The surface we want to cover belongs to a MaoC dehydratase-like protein from Micromonosporaceae. Its strands offer exposed backbone, nonpolar side chains and arginines, while a neighbouring loop adds a hydrophobic patch. Every structure and binding effect here is computed; none is measured.

Our target: MADGDLLRVGDTLHLGKADWVFGDRSMTVRVSDIRYGLDDAESPVVGILATITSAGRDGRMAAIGVYKSALTRSGVVQRRQPLNGVDHPHS

Our starting minibinder, 92 residues long: SRIRRIANRLVEKISKRFGRSERELRRAIRKGRRQFRKWRREHPDIKLTKKEEEKLLLQFMIHRLEEYLEKNGVEFSEEEQKEFYEEVFEAV

Predicted structure:
Amino acid sequence: MADGDLLRVGDTLHLGKADWVFGDRSMTVRVSDIRYGLDDAESPVVGILATITSAGRDGRMAAIGVYKSALTRSGVVQRRQPLNGVDHPHS
Amino acid sequence: SRIRRIANRLVEKISKRFGRSERELRRAIRKGRRQFRKWRREHPDIKLTKKEEEKLLLQFMIHRLEEYLEKNGVEFSEEEQKEFYEEVFEAV
Repeated sequence: MADGDLLRVGDTLHLGKADWVFGDRSMTVRVSDIRYGLDDAESPVVGILATITSAGRDGRMAAIGVYKSALTRSGVVQRRQPLNGVDHPHS
Repeated sequence: SRIRRIANRLVEKISKRFGRSERELRRAIRKGRRQFRKWRREHPDIKLTKKEEEKLLLQFMIHRLEEYLEKNGVEFSEEEQKEFYEEVFEAV
């Protein structure tokens, strides 16, 4: 199982209301730690620790339960590209 | 029961660590329990083991505790949160 392809520390998640268990708003978070559920095929939820960054501001850190099915929905997981050995100084 | 004992430990740890009223922390926990019950009613198709249900109930309680702490200006580092939640979630 390629669990590291599903979610990694450092990923940004763009969560809609249906993507997480509390589900009272859309939010963007940056994953700081993966606490439970990712390696467990039977778990429908992945528990993470994350920094809330919605509306362009860094807010508090929070423990967030994300539906595992949401991690495969297009547009939810935004992963930084790995280094390719050369930065692009002329960005 | 077991969730009640964990909730009591949460209140004690947060009260000691951050100097917050136990009564206000317990109110936040009760809100979290109500939100979990609502969530369970709204998601009858999600099947959970007993341990998964306990983790999610705890997640709802912690979410409300975090909101309470934020409203009261409590700041803690990423390392503090990781250590705190590791001890709590390991107990479940």

The binder lays its third and fourth helices across this surface, with help from the second. Each new design is built from, and compared with, the best so far, which we call the template.

We begin with Trp39Tyr and Gln59Glu. In helix 2, Trp39 touches target Val21 and hydrogen-bonds to Tyr67; in helix 3, Gln59 hydrogen-bonds to target Tyr36. Predicted binding is essentially unchanged. Both replacements keep those contacts, and Glu59 adds a hydrogen bond to the target's Gly65 backbone, perhaps offset by losses at binder Glu66.

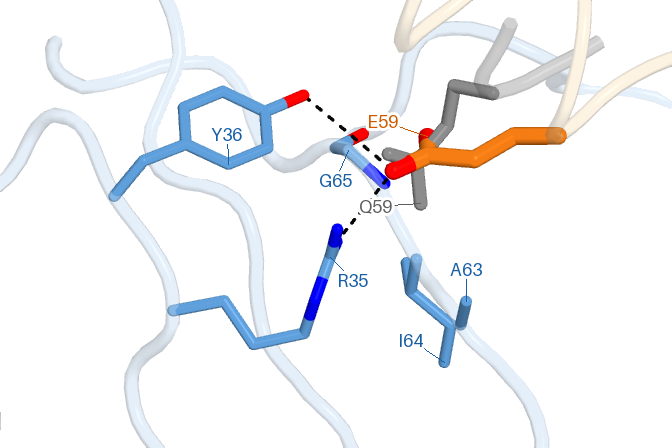
Gln59Glu near target Tyr36 and Gly65, with the old side chain gray, the new one orange and target residues blue. Dashes in these pictures mark polar contacts in a single prediction; the text follows the consensus of the predictions, so the two can differ.

Next, Trp39Tyr comes with Lys82Leu in helix 4, where the lysine grazes target Ser32, Arg35 and Leu49. Predicted binding is greatly reduced. No reliable pose emerges, so contacts cannot tell us why.

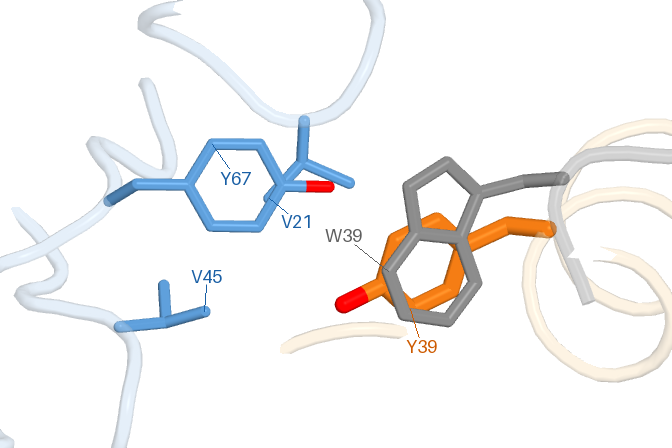
Trp39Tyr beside target Val21, Val45 and Tyr67.

Now Gln59Glu joins Glu86Arg and Glu90Asp. Glu86, in helix 4, rests against target Arg35, while Glu90, just beyond, has no lasting partner. This design performs about like the template in silico. Asp90 forms a salt bridge with Arg35 and Glu59 reaches Gly65 again, but lost contacts with target Tyr36 may cancel the gains.

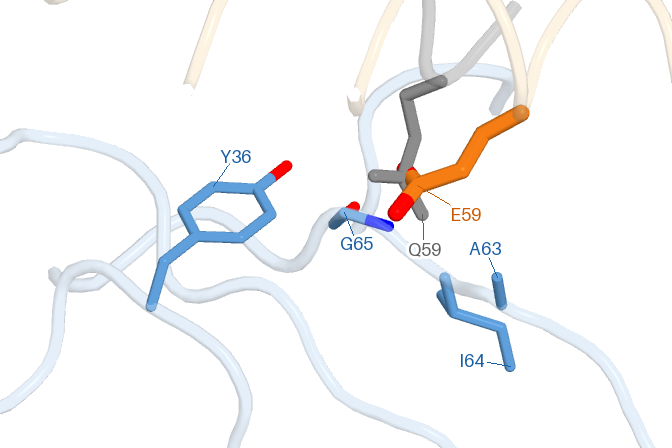
Gln59Glu among target Tyr36, Ala63, Ile64 and Gly65.

Take Trp39Tyr and Gln59Glu again, adding Glu78Leu in helix 4, where the glutamate touches target Met61. Predicted binding is improved, and this becomes the template. Leu78 lies against both Arg60 and Met61 of the target. It is the only difference from our first design, suggesting that a nonpolar side chain suits their long hydrocarbon portions.

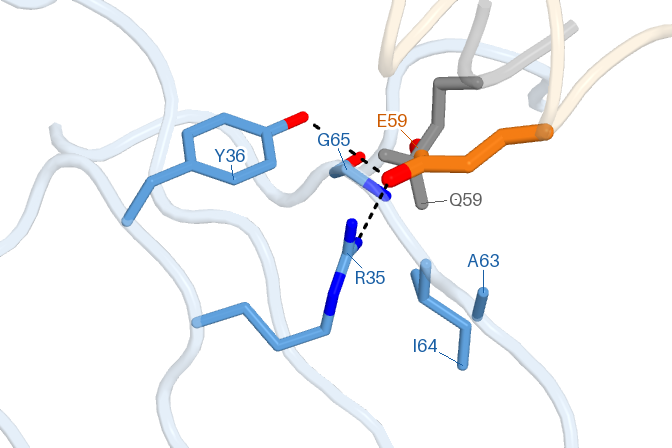
Gln59Glu with target Arg35, Tyr36, Ala63 and Gly65.

Along helix 3 we try Lys55Arg, Phe60Met and Glu66Arg. On the target, Lys55 meets Tyr36, Phe60 covers Val21 and Phe22, and Glu66 brushes Met61. Predicted binding is far weaker. Without a dependable pose, we can only suspect the lost ring or the added positive charge.

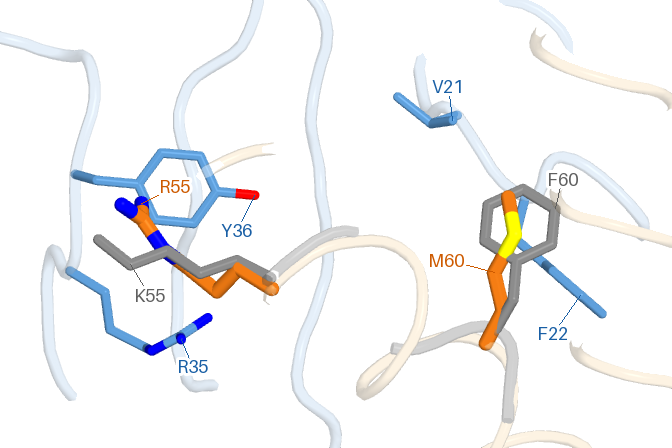
Phe60Met and Lys55Arg, overlaid on the template's pose, near target Val21, Phe22, Arg35 and Tyr36.

What about Lys55Glu with Val88Gly? Lys55 leans on target Tyr36; Val88, in helix 4, makes no persistent contact. The design underperforms in silico. Glu55 gains a salt bridge to target Arg35, but Glu59 loses its bond to Tyr36, and glycine may destabilize the helix.

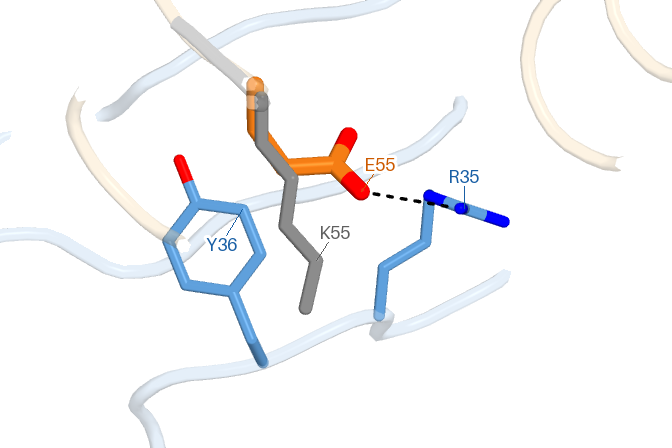
Lys55Glu beside target Arg35 and Tyr36.

We turn to His63Asn and Lys82Leu. His63, in helix 3, touches target Phe22 and hydrogen-bonds to Asp24, while Lys82 skims target Met61. Predicted binding is sharply reduced, and the binder cannot be placed with confidence. Both designs containing Leu82 behave this way, although neither isolates it.

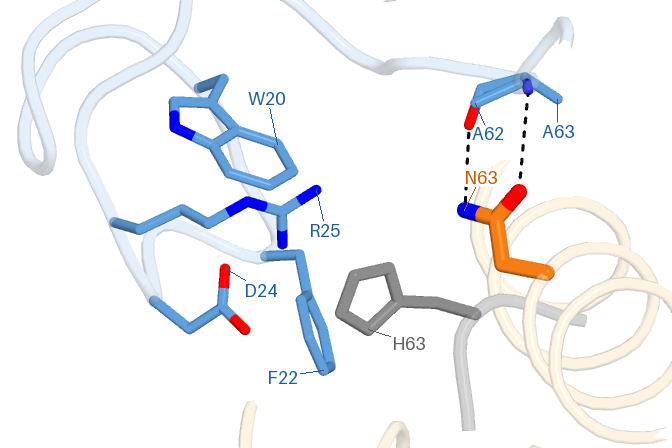
His63Asn near target Trp20, Phe22, Asp24 and Ala63.

Consider Phe36Tyr and Phe60Ala. Phe36, in helix 2, has no regular target partner, whereas Phe60 covers target Val21 and Phe22. Predicted binding is weaker. Both new residues reach Phe22, but Ala60 loses Val21, probably leaving the hydrophobic patch poorly filled.

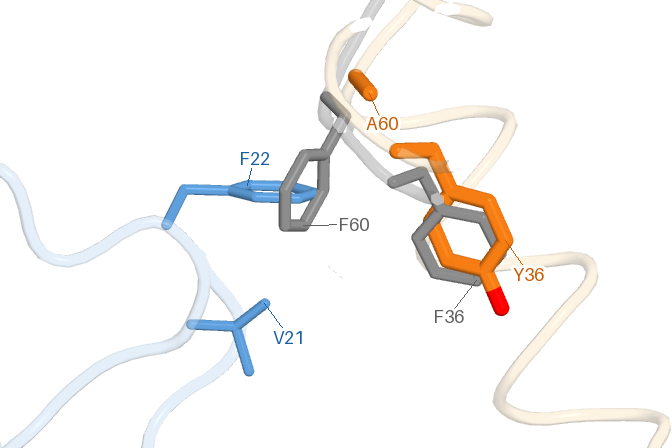
Phe60Ala and Phe36Tyr beside target Val21 and Phe22.

Now come Tyr39Trp and Lys55Gln. Tyr39 touches target Val21 and hydrogen-bonds to Tyr67; Lys55 still meets target Tyr36. This design far outperforms the template in silico and replaces it. Trp39 keeps the hydrogen bond and adds packing against Tyr67, while Gln55 hydrogen-bonds to target Arg35. The larger ring and the removal of a positive charge near that arginine may both help.

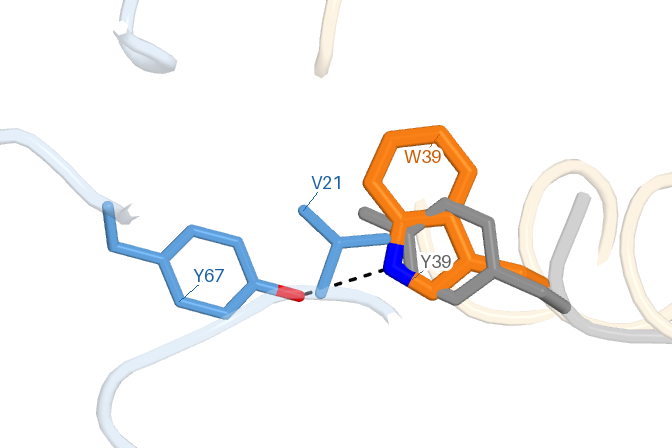
Tyr39Trp with target Val21 and Tyr67.

Our next pair is Lys47His and Glu59Thr. Lys47, in a loop, grazes target Pro44; Glu59 lies along target Ala63 and Ile64 and bonds to the Gly65 backbone. Predicted binding is much weaker. His47 stays peripheral, and Thr59 keeps the packing but loses the hydrogen bond, probably because it is too short.

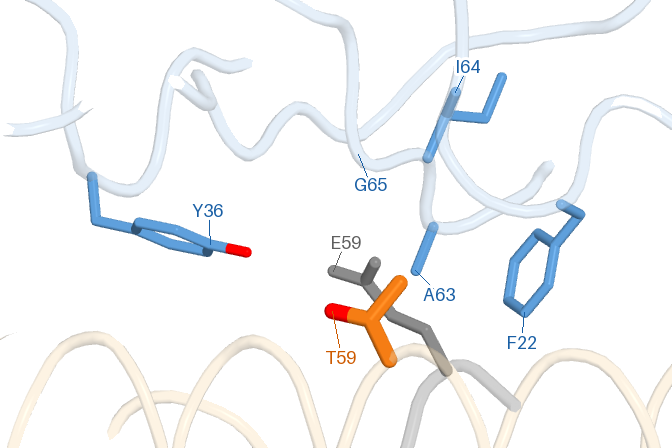
Glu59Thr near target Ala63, Ile64 and Gly65.

Then we try Gln55Glu and Glu86Arg. Gln55 hydrogen-bonds to target Arg35 and touches Tyr36, while Glu86 now has no stable contact. Predicted binding is stronger, so both substitutions enter the template. Glu55 forms a salt bridge with Arg35, a likelier cause than Arg86, which stays unengaged. That points to Val88Gly as the probable liability in the earlier Glu55 design.

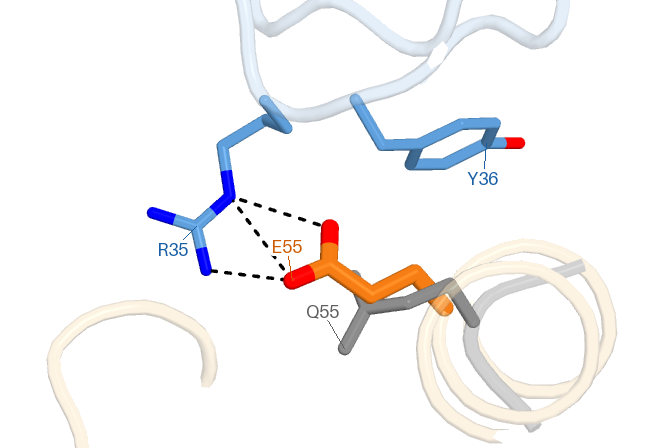
Gln55Glu beside target Arg35 and Tyr36.

Here we combine Ile46Val, Glu59Ala and Phe76Leu. In the binder's loops, Ile46 touches target Pro44 and the Phe76 backbone bonds to target Arg60; Glu59 holds target Gly65. The design underperforms badly in silico. Val46 keeps its contact, but Ala59 retains only Ala63, Leu76 disengages, and binder Glu75 loses salt bridges to target Arg57 and Arg60. Any of these losses could contribute.

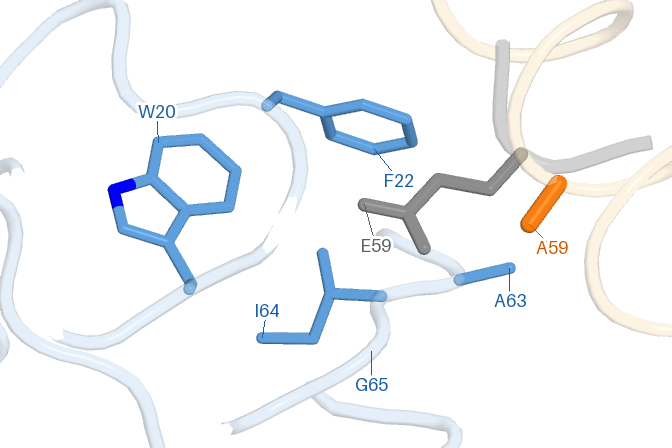
Glu59Ala near target Ala63, Ile64 and Gly65.

How about Glu52Arg with Lys82Trp? Glu52, in helix 3, touches target Tyr36 near the like-charged Asp40, and Lys82 contacts target Met61. Predicted binding is greatly reduced, even though that repulsion disappears and Trp82 spreads across target Ser32, Asp33, Leu49 and Met61. The contacts explain little, though Glu75 does lose its bridge to target Arg60.

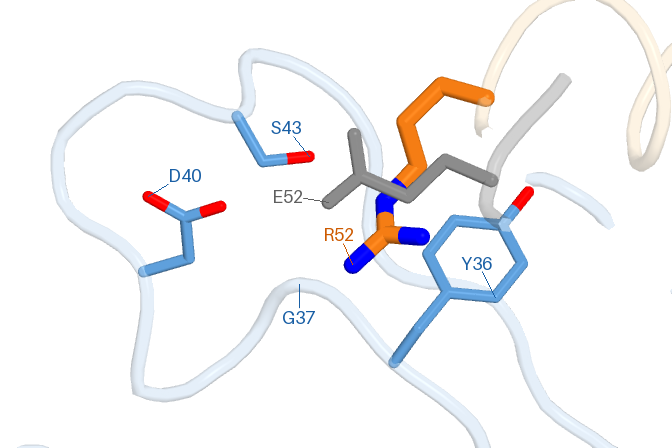
Glu52Arg among target Tyr36, Gly37, Asp40 and Ser43.

We revisit Trp39Tyr and His63Asn, together. Trp39 meets target Val21 and Tyr67; His63 now nestles against target Trp20 and Phe22 and bonds to the Ala63 backbone. Predicted binding is far weaker. Tyr39 preserves its contacts, but Asn63 keeps only Phe22, suggesting that histidine's ring supplies both packing and reach.

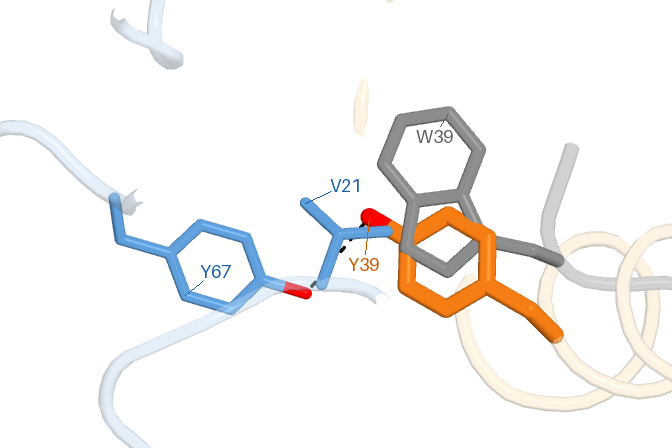
Trp39Tyr beside target Val21 and Tyr67.

Another design carries Trp39Arg, Glu59Asp and Leu78Phe. On the target, Trp39 engages Val21 and Tyr67, Glu59 spans Ala63 to Gly65, and Leu78 meets Gly59 and Arg60. In silico, it falls far below the template. The binder shifts, bringing Arg39 to target Phe22, Asp59 to the Ala63 backbone, and Phe78 to Thr51 and Met61. Changing several anchors together probably disrupts the fit.

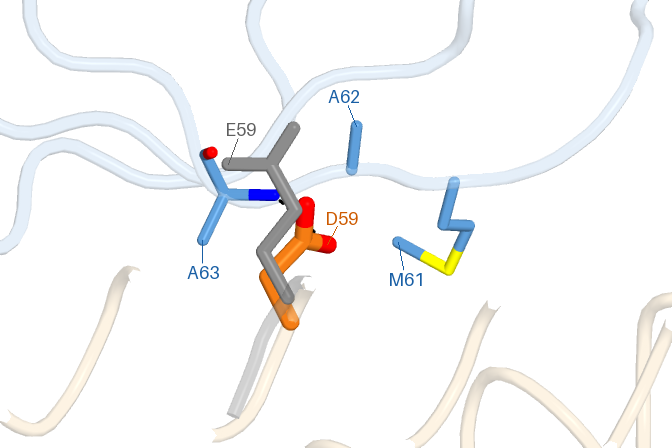
Glu59Asp near target Met61, Ala62 and Ala63, with the old binder overlaid on the new pose.

Now pair Trp39Tyr with Leu48Phe. Trp39 has its usual partners, target Val21 and Tyr67, while loop residue Leu48 has no consistent one. Predicted binding is reduced. Tyr39 keeps both partners and Phe48 gains target Pro44 and Val45, so the cause is unclear; a smaller ring at 39 or crowding in the loop might be responsible.

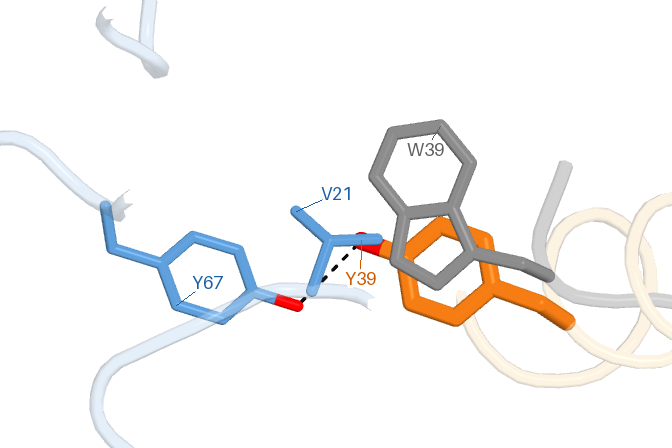
Trp39Tyr with target Val21 and Tyr67.

The best design overall is therefore the template that gained Gln55Glu and Glu86Arg. Relative to the start, it carries Lys55Glu, Gln59Glu, Glu78Leu and Glu86Arg. Its predicted binding is far stronger, and its interface is modelled with confidence.

Its sequence: SRIRRIANRLVEKISKRFGRSERELRRAIRKGRRQFRKWRREHPDIKLTKKEEEELLLEFMIHRLEEYLEKNGVEFSLEEQKEFYREVFEAV

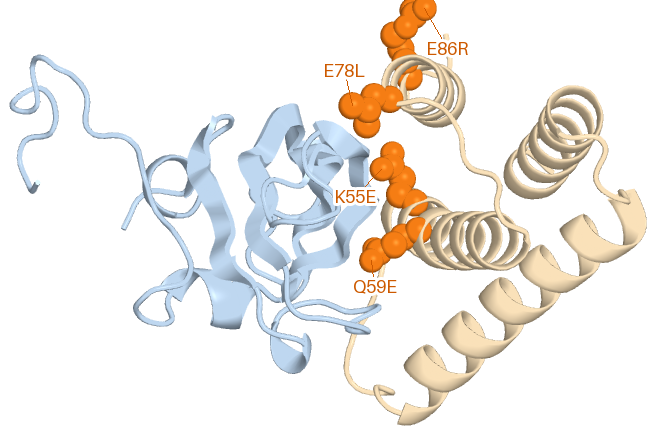
The whole final complex, with the target pale blue, the binder pale orange and side chains that differ from the start as orange spheres.

So what does this target want? At its Trp20, Val21 and Phe22 patch, the predictions favor rings: binder Trp39, Phe60 and His63, with tyrosine at 39 sometimes tolerated. Along its exposed strand, they favor side chains that reach the backbone, namely binder Glu59, His63 and Gln81, although Glu59 shows no clear advantage over glutamine. Near target Arg35 they favor glutamate at binder position 55, and near Arg60 an acidic Glu75 and a nonpolar Leu78. Binder Tyr85 and Phe89 cover the neighbouring nonpolar surface.

The predictions disfavor shorter side chains at binder positions 59, 60 and 63, glycine in helix 4, hydrophobic replacements for Lys82, and added arginines on the contact face of helix 3. These cautions come from combined substitutions, so each is an inference. Above all, the predictions favor preserving the central anchors over adding bulk at the rim.